# Worked Steps in Binder Design: A Helical Minibinder on a Ferredoxin Subunit

The target is the methanesulfonate monooxygenase ferredoxin subunit from Pseudomonadota; the sequence shown may be one domain of it.

Target sequence: MNADDPTWSKLCSLAELKEDALHPMEIDGIPVLVVNGRDKRLVIPRSCPHMANSLAEGAFDGHVLTCTKHLWQWSIDEGGEPVGMAEAPLLCYETLESNGELFCRAATELKYEHEDDDA

The binder is a 76-residue helical minibinder.

Starting design: SEELRRVAMAIDKMVEREDEISVEEMLDILENYSKMYARYMAKKRGLSEKEEEELFRRRFSILKDILYERLEEKNQ

Modelled complex:
């Protein structure tokens, strides 16, 4: 894949990302969270997999993201896989890094099962 | 342990948002977590109901101590 494919949207420059930090951002109006870990970075929905809560306010040690509502944890190094008692993995957007830029593909907002209900 | 350290980091995040999250709500979150943690460990290790309850009480007590310590530090 390359960044010239029009299905990729530029999200940010990698130089903008602080080490071991969470960065709320948007792709074409879709809210996302860039989790810039020590060894791996992911772009995920801001919603917690467990229930309606923003992961942007979560705790992150560079490797494991912890939601503050029920304290479920996910390994960023393992692509958002549950740690301990978490029962659902993180959903992740497709990403591409090219020439110091982070690109993301988000044709539709990724949503968890608890978000399937009508408003 | 790493689990406890990560929960303590989450407590720090809660305390940062004290104007948005009441202390009563923080305690409810920690109590629920401690119950689920104890249930998870009981299934994993084959603990009795009594051992599970003791694990819950101990974990919750530890987390309450951490919460109040962080709240006290913030108010200095």
């Amino acid at each position: 894949m390359n960044a010239d494919d029009p299905t990729w949207s530029k999200l940010c420059s990698l130089a903008e990302l602080k080490e071991d930090a969470l960065h709320p951002m948007e792709i074409d109006g879709i809210p996302v969270l860039v989790v810039n870990g020590r060894d791996k970075r992911l772009v995920i929905p801001r919603s917690c997999p467990h229930m309606a809560n923003s992961l942007a306010e979560g705790a992150f040690d560079g490797h494991v993201l912890t939601c503050t509502k029920h304290l479920w944890q996910w390994s960023i190094d393992e692509g958002g896989e549950p740690v301990g008692m978490a029962e659902a993995p993180l959903l992740c957007y497709e990403t591409l890094e090219s020439n110091g830029e982070l690109f993301c593909r988000a044709a539709t907002e990724l949503k968890y099962e608890h978000e399937d209900d009508d408003a | 342990s790493e689990e406890l350290r990560r929960v303590a980091m989450a407590i720090d995040k809660m305390v940062e948002r004290e104007d948005e999250i009441s202390v009563e709500e923080m305690l409810d979150i920690l109590e629920n977590y401690s119950k689920m943690y104890a249930r998870y460990m009981a299934k994993k290790r084959g603990l009795s109901e009594k051992e599970e309850e003791e694990l819950f009480r101990r974990r919750f007590s530890i987390l309450k101590d951490i919460l109040y310590e962080r709240l006290e530090e913030k108010n200095q």

All structures here, and all gains, losses and ties in binding, are computed estimates rather than measurements.

In the starting model, helices 1 and 2 of the binder face the target. On helix 1, R5 and R6 form salt bridges with the target's D61, while E2 places a like charge near it. R6 also touches V64 and Q73, M9 touches D61, K13 lies against G58 and A59, M14 meets T68, and R17 meets E57. On helix 2, Y33 covers L71 and M85, M36 rests on M85, and Y40 reaches G84 and M85. Each step below mutates the working design, meaning the best design so far.

## 1. K35R

Problem: K35 is on helix 2 of the binder. What does the mutation K35R do?

Solution: Predicted binding is essentially unchanged, and the working design stays as it was. Neither lysine nor arginine makes a lasting contact with the target. Both are long and positively charged, so a neutral result is unsurprising.

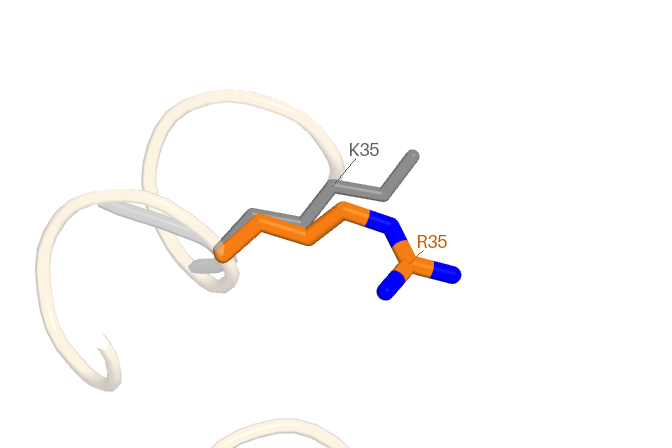
Close-up of K35R, with the old side chain in gray and the new one in orange; target residues would be blue, but none is close enough to be drawn. Only one of the repeated predictions is pictured each time, with dashes for its possible hydrogen bonds; the text follows the consensus of the predictions, so the two can differ.

## 2. R6Y/V7A/R17L

Problem: Three helix 1 residues change together: R6Y, V7A and R17L. How does the set fare?

Solution: The set is predicted to impair binding severely, and the working design is kept. Y6 still touches V64 and Q73 but loses the salt bridge with D61. A7 keeps only V7's light touch on L71 and Q73, and L17 loosens its hold on E57. K13 gains E57 and T68 but leaves A59, A10 gains L71, and E2 is no longer near D61. Lost charge pairing with the target's acids may contribute, though the three effects cannot be separated here.

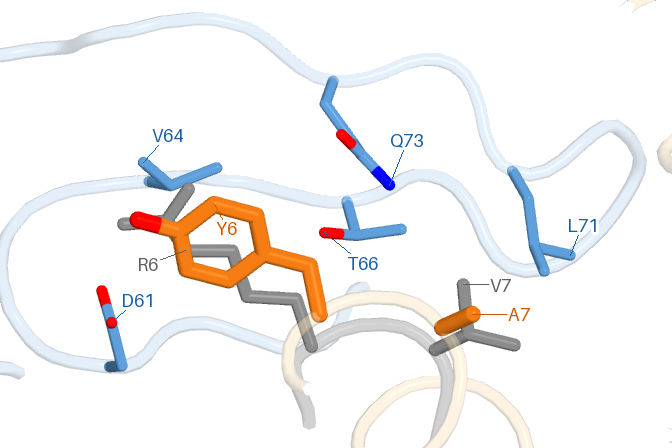
Close-up of R6Y and V7A, with target residues D61, V64, T66, L71 and Q73.

## 3. E3Q/V7I/R58S

Problem: E3Q and V7I are on helix 1, and R58S is on helix 3. What is their joint effect?

Solution: This variant is more likely to bind, by the model, and becomes the working design. I7 now rests firmly on L71, where V7 only grazed it. Q3 keeps E3's slight touch on Q73, and residue 58 has no lasting contact before or after. A10 gains T66, while R6 sits closer against D61 and gives up Q73. The larger greasy side chain at 7 may help, but the mutations are not tested apart.

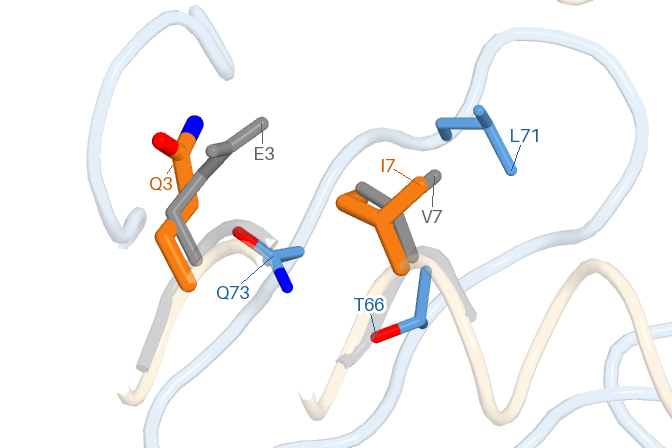
Close-up of V7I and E3Q, with target residues T66, L71 and Q73.

## 4. Y33T/M36I/Y40M

Problem: Three helix 2 residues change at once: Y33T, M36I and Y40M. Does the face tolerate it?

Solution: Predicted binding is greatly reduced, so the working design stands. Yet the contact partners are the same: T33 still meets L71 and M85, I36 meets M85, and M40 meets G84 and M85. The contacts alone do not explain the drop. One possibility is that losing two aromatic rings leaves poorer coverage of the same residues.

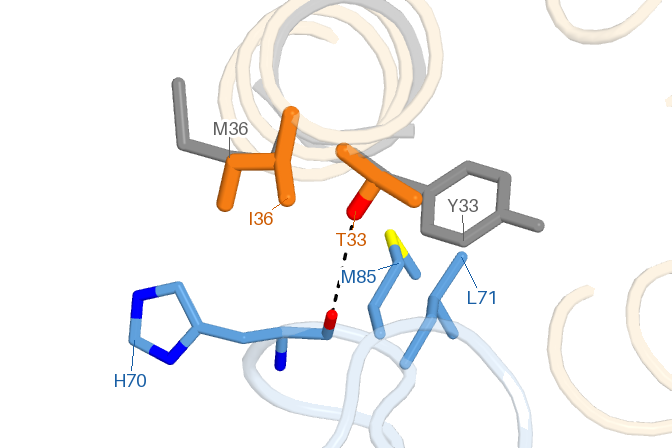
Close-up of Y33T and M36I, with target residues H70, L71 and M85.

## 5. R6Y/M14R/Y40F

Problem: R6Y and M14R alter helix 1, and Y40F alters helix 2. What follows?

Solution: The trio is predicted to diminish binding strongly, and it is not carried forward. In the working design, R6 pairs with D61 and touches V64, M14 lies on T68 and L71, and Y40 covers G84 and M85. The model cannot place the variant reliably, so its new contacts cannot be read. Losing the positive charge opposite D61 is a plausible part of the cause.

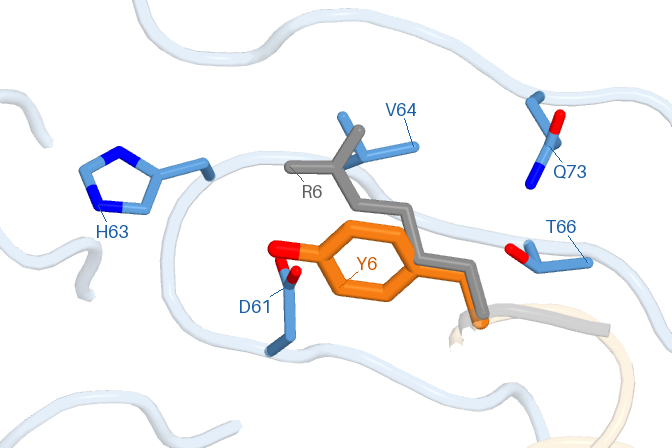
Close-up of R6Y, the variant laid onto the earlier design's pose, with target residues D61, H63, V64, T66 and Q73.

## 6. N32P/Y33I/M36Q

Problem: On helix 2, N32P, Y33I and M36Q are made together. How does the helix cope?

Solution: By the model, the variant is far less likely to bind, and the working design remains. I33 still meets L71 and M85, and Q36 still meets M85. Residue 32 trades a faint touch on H70 for one on M85. Elsewhere I29 gains K69, but I7 loses L71 and Y40 loses both G84 and M85. Proline fits poorly inside a helix, which may have shifted the surroundings, though the other two mutations could also matter.

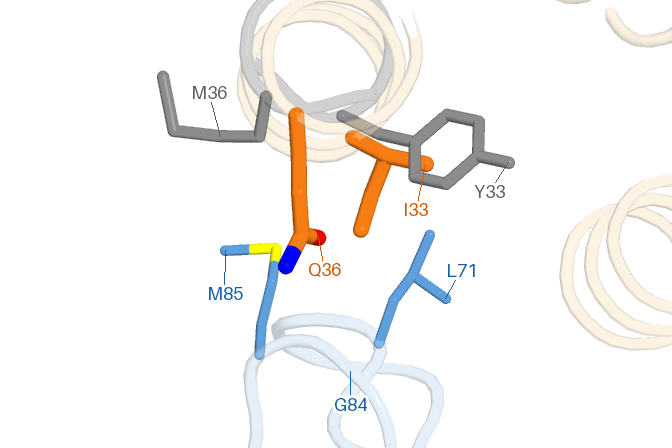
Close-up of Y33I and M36Q, the old binder laid onto the new pose, with target residues L71, G84 and M85.

## 7. Q3H

Problem: Q3, on helix 1, came in at step 3. What does Q3H do?

Solution: Predicted binding is about the same, and the working design keeps Q3. Either side chain only brushes the target's Q73, so this position seems to have little leverage.

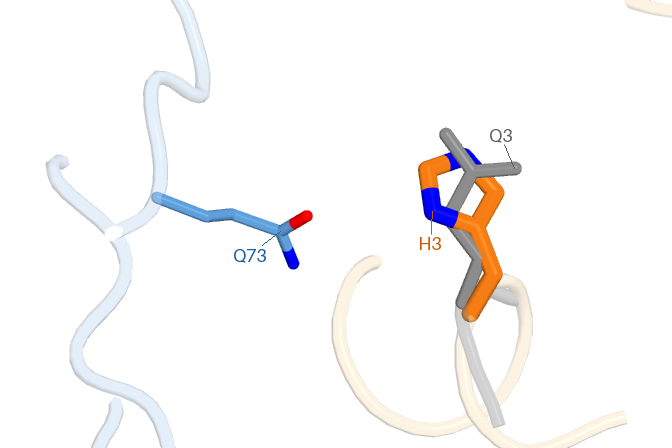
Close-up of Q3H, with target residue Q73.

## 8. R6H/R17E/I29S

Problem: R6H and R17E fall on helix 1, and I29S on helix 2. What is the combined result?

Solution: Predicted binding is sharply reduced, and the working design is unchanged. Before the mutations, R6 pairs with D61 and touches V64, R17 lies against E57, and I29 against L71. The variant has no dependable modelled position, so its contacts stay unknown. R17E would set a negative charge toward E57, which is probably unfavorable, but the step does not isolate it.

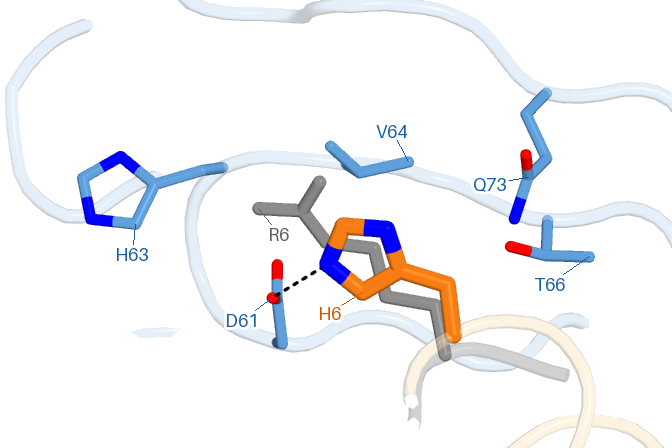
Close-up of R6H, with target residues D61, H63, V64, T66 and Q73.

## 9. I7P/A10P/K13R

Problem: Helix 1 takes I7P, A10P and K13R together. Can it still present its side chains?

Solution: The set is predicted to impair binding badly, and the working design holds. Previously I7 meets L71, A10 meets T66, and K13 meets G58 and A59. No trustworthy placement emerges for the variant. Two prolines within a helix probably disturb it, which leaves the effect of K13R unresolved.

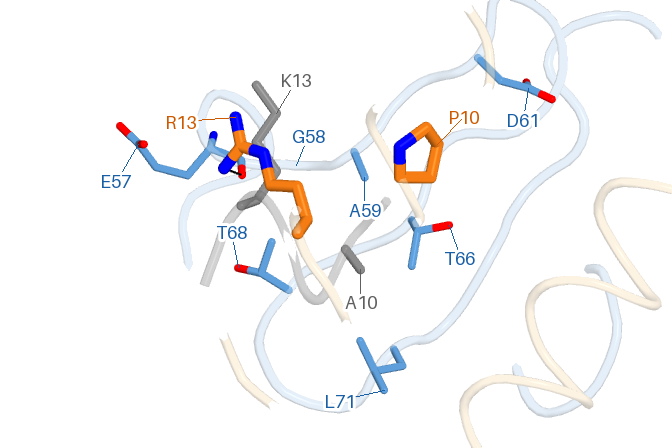
Close-up of K13R and A10P, with target residues E57, G58, A59, D61, T66, T68 and L71.

## 10. R57E

Problem: R57 is on helix 3. What happens when R57E reverses its charge?

Solution: Binding is predicted to be neither better nor worse, to any meaningful degree, and R57 stays. Neither side chain has a lasting contact with the target, so even a reversed charge appears to matter little here.

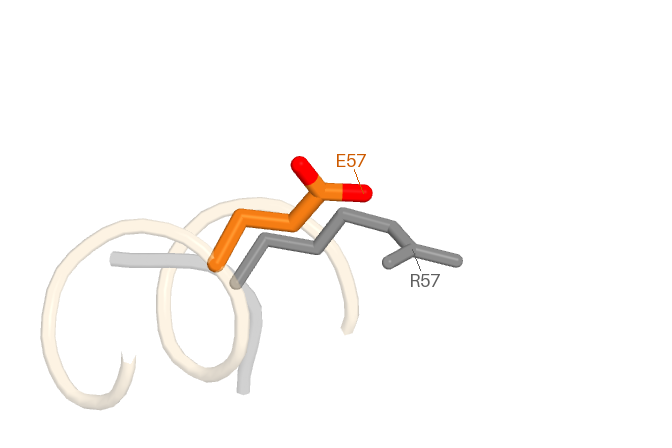
Close-up of R57E; no target residue is close enough to be drawn.

## 11. M9N/K13A/M36I

Problem: M9N and K13A shorten side chains on helix 1, while M36I reshapes one on helix 2. What is the outcome?

Solution: The model predicts a large loss of binding, and the working design is retained. N9 leaves D61 for a weak touch on A59. A13 gives up G58 and A59 for slight contact with E57 and T68. I36 keeps M85, but Y40 loses G84. R17 gains a hydrogen bond to T68, while E20 comes near the like-charged E57. Smaller side chains at 9 and 13 may simply reach less of the target.

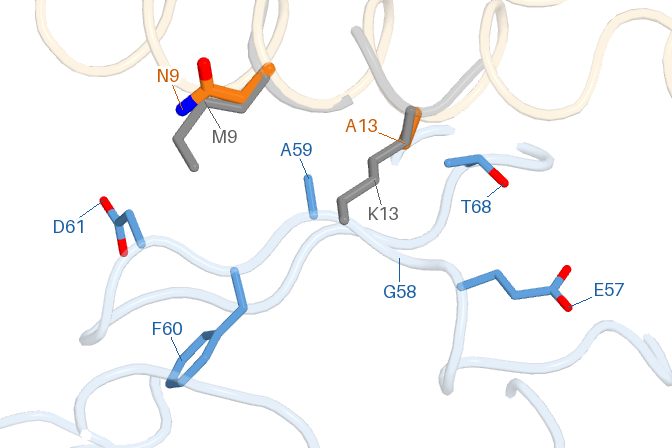
Close-up of K13A and M9N, with target residues E57, G58, A59, F60, D61 and T68.

## 12. Y33I

Problem: Y33I has appeared only in company. What does it do alone on helix 2?

Solution: Alone, it is predicted to diminish binding greatly, and Y33 is kept. I33 holds L71 but loses M85, and Y40 lets go of both G84 and M85. New contacts from K13 and R17 to T68, the latter a hydrogen bond, do not make up for this in the prediction. Isoleucine is smaller and has no aromatic ring, so it likely covers this patch less well.

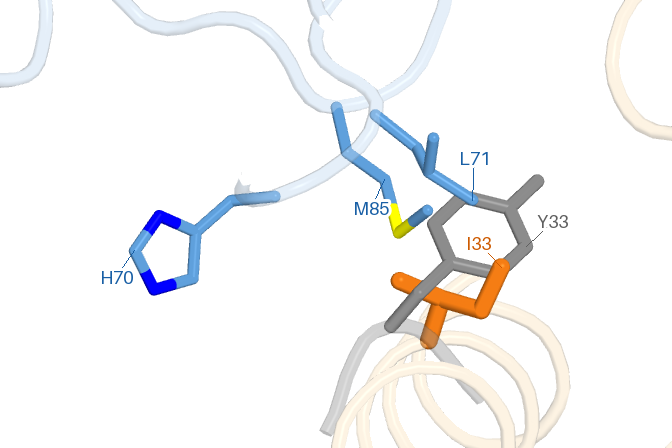
Close-up of Y33I, with target residues H70, L71 and M85.

## 13. M9Y

Problem: M9 is on helix 1. How does the larger, aromatic M9Y compare?

Solution: Predicted binding is reduced, though less drastically than in the previous step, and M9 stays. Both side chains rest on D61, so the contacts do not account for the loss. Tyrosine's rigid bulk may suit the site less than flexible methionine.

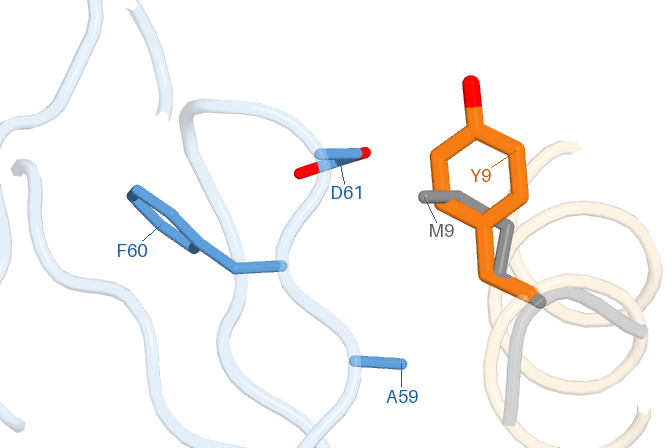
Close-up of M9Y, with target residues A59, F60 and D61.

## 14. R5E/I7T/N32Q

Problem: R5E and I7T change helix 1, and N32Q changes helix 2. What do they do together?

Solution: The variant is much less likely to bind, by the model, and the working design is kept. E5 loses the salt bridge with D61 and has no lasting contact. T7 only skims L71, and Q32 loses N32's faint touch on H70. E2 is no longer near D61, and A10 leaves T66. A negative charge at 5 should be repelled by D61, a likely contributor among the three.

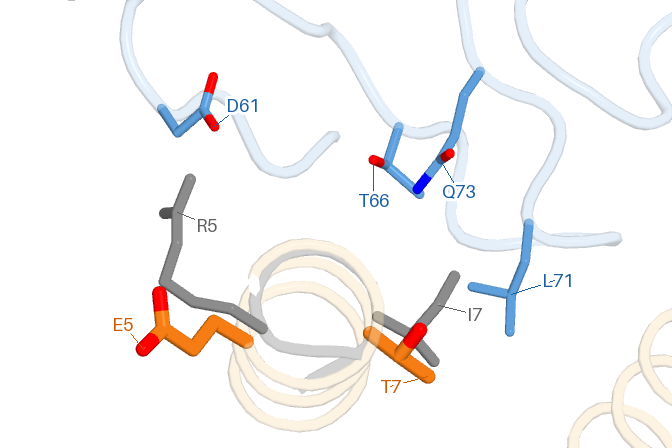
Close-up of I7T and R5E, with target residues D61, T66, L71 and Q73.

## 15. R6Y

Problem: R6Y has already been tried within two sets. What does it do by itself?

Solution: On its own it is predicted to impair binding strongly, so R6 remains. Y6 touches V64 and Q73 but gives up D61, salt bridge included. E2 also moves off D61, and A10 off T66. Tyrosine carries no positive charge to pair with D61, which is the likeliest reason.

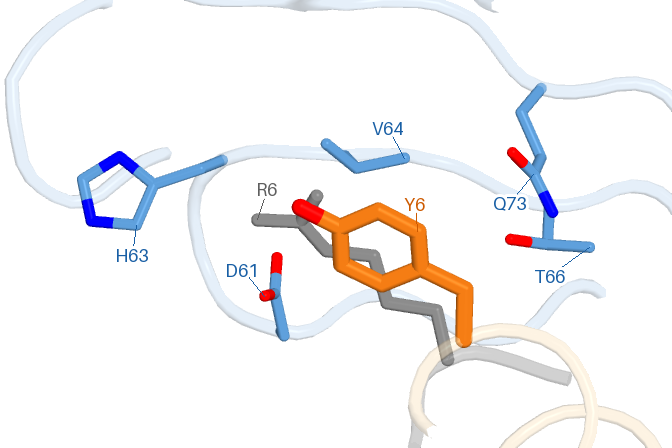
Close-up of R6Y, with target residues D61, H63, V64, T66 and Q73.

## 16. K13Y

Problem: K13, on helix 1, is tested singly as K13Y. Can a ring replace the long charged chain?

Solution: Predicted binding falls steeply, and K13 is kept. Y13 has only weak contact with G58 and T68 in place of K13's firm hold on G58 and A59. M14 also loses L71, and R17 loses E57. The bulky ring probably fits poorly and disturbs its neighbors.

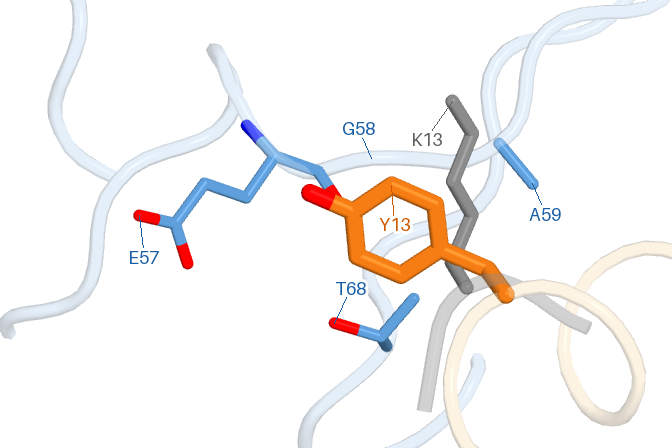
Close-up of K13Y, with target residues E57, G58, A59 and T68.

## 17. Y37N

Problem: Y37 is on helix 2. What comes of Y37N, a smaller and more polar residue?

Solution: The mutation is predicted to boost binding, and N37 joins the working design. Both side chains make only slight contact with M85, and A10 loses T66. Nothing in these contacts explains the gain; at most, they suggest that a large ring is not needed here.

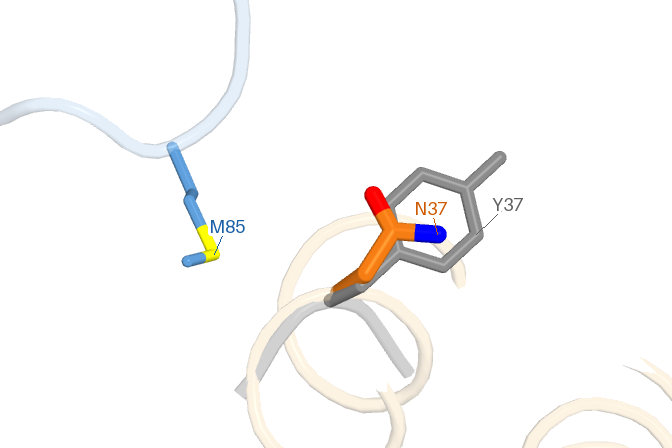
Close-up of Y37N, with target residue M85.

## 18. I29E

Problem: I29 is on helix 2. Can I29E, with its negative charge, do better?

Solution: Binding is predicted to be weaker, and I29 stays in the working design. E29 forms a salt bridge with K69 and a hydrogen bond to the backbone of H70, and M14 gains T68, but I29's contact with L71 is gone. The new polar contacts apparently do not repay the lost greasy one.

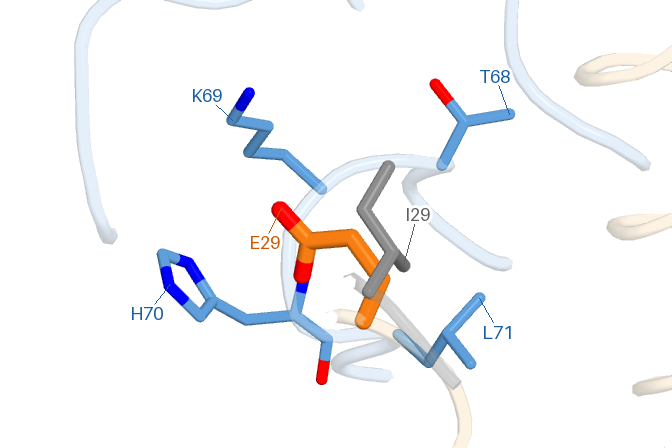
Close-up of I29E, with target residues T68, K69, H70 and L71.

## The final design

The best design overall is the working design from step 17, which carries E3Q/V7I/R58S/Y37N and is predicted to bind better than the start.

Final design: SEQLRRIAMAIDKMVEREDEISVEEMLDILENYSKMNARYMAKKRGLSEKEEEELFRSRFSILKDILYERLEEKNQ

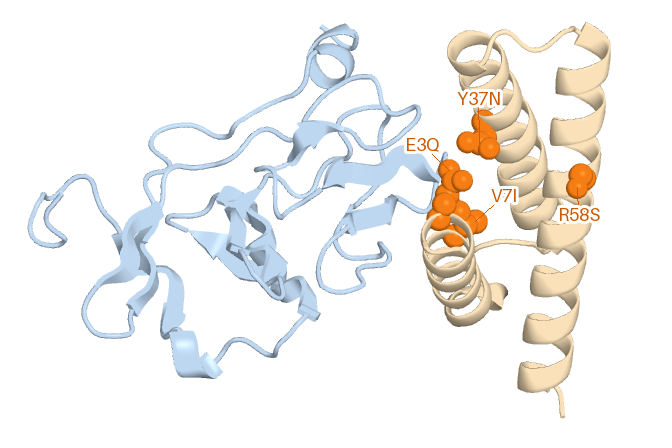
The whole final complex, target in pale blue and binder in pale orange, with the side chains that differ from the start as orange spheres.

## What this target wants from a binder

The predictions favor positive charge opposite D61. R6 is the clearest case, since R6Y fails alone; R5 also pairs with D61, but R5E is tested only in a set. K13, against G58 and A59, is best left as lysine: tyrosine fails alone, and arginine and alanine fail in sets. R17 beside E57 looks worth keeping, with less certainty.

The greasy patch around L71 and M85 favors an aromatic residue at 33, where isoleucine fails alone, and a nonpolar one at 29, where glutamate loses ground despite its new polar contacts. Isoleucine at 7 goes with a gain, and alanine, threonine and proline there with losses, but always alongside other mutations. Methionine at 9 is preferred to tyrosine. M14, M36 and Y40 also line the interface, though their replacements are never tested alone.

Prolines within helices 1 and 2 appear only in failing sets and are best avoided. Positions 3, 35 and 57 tolerate the single changes tried, and N37 is favored for reasons the contacts do not show.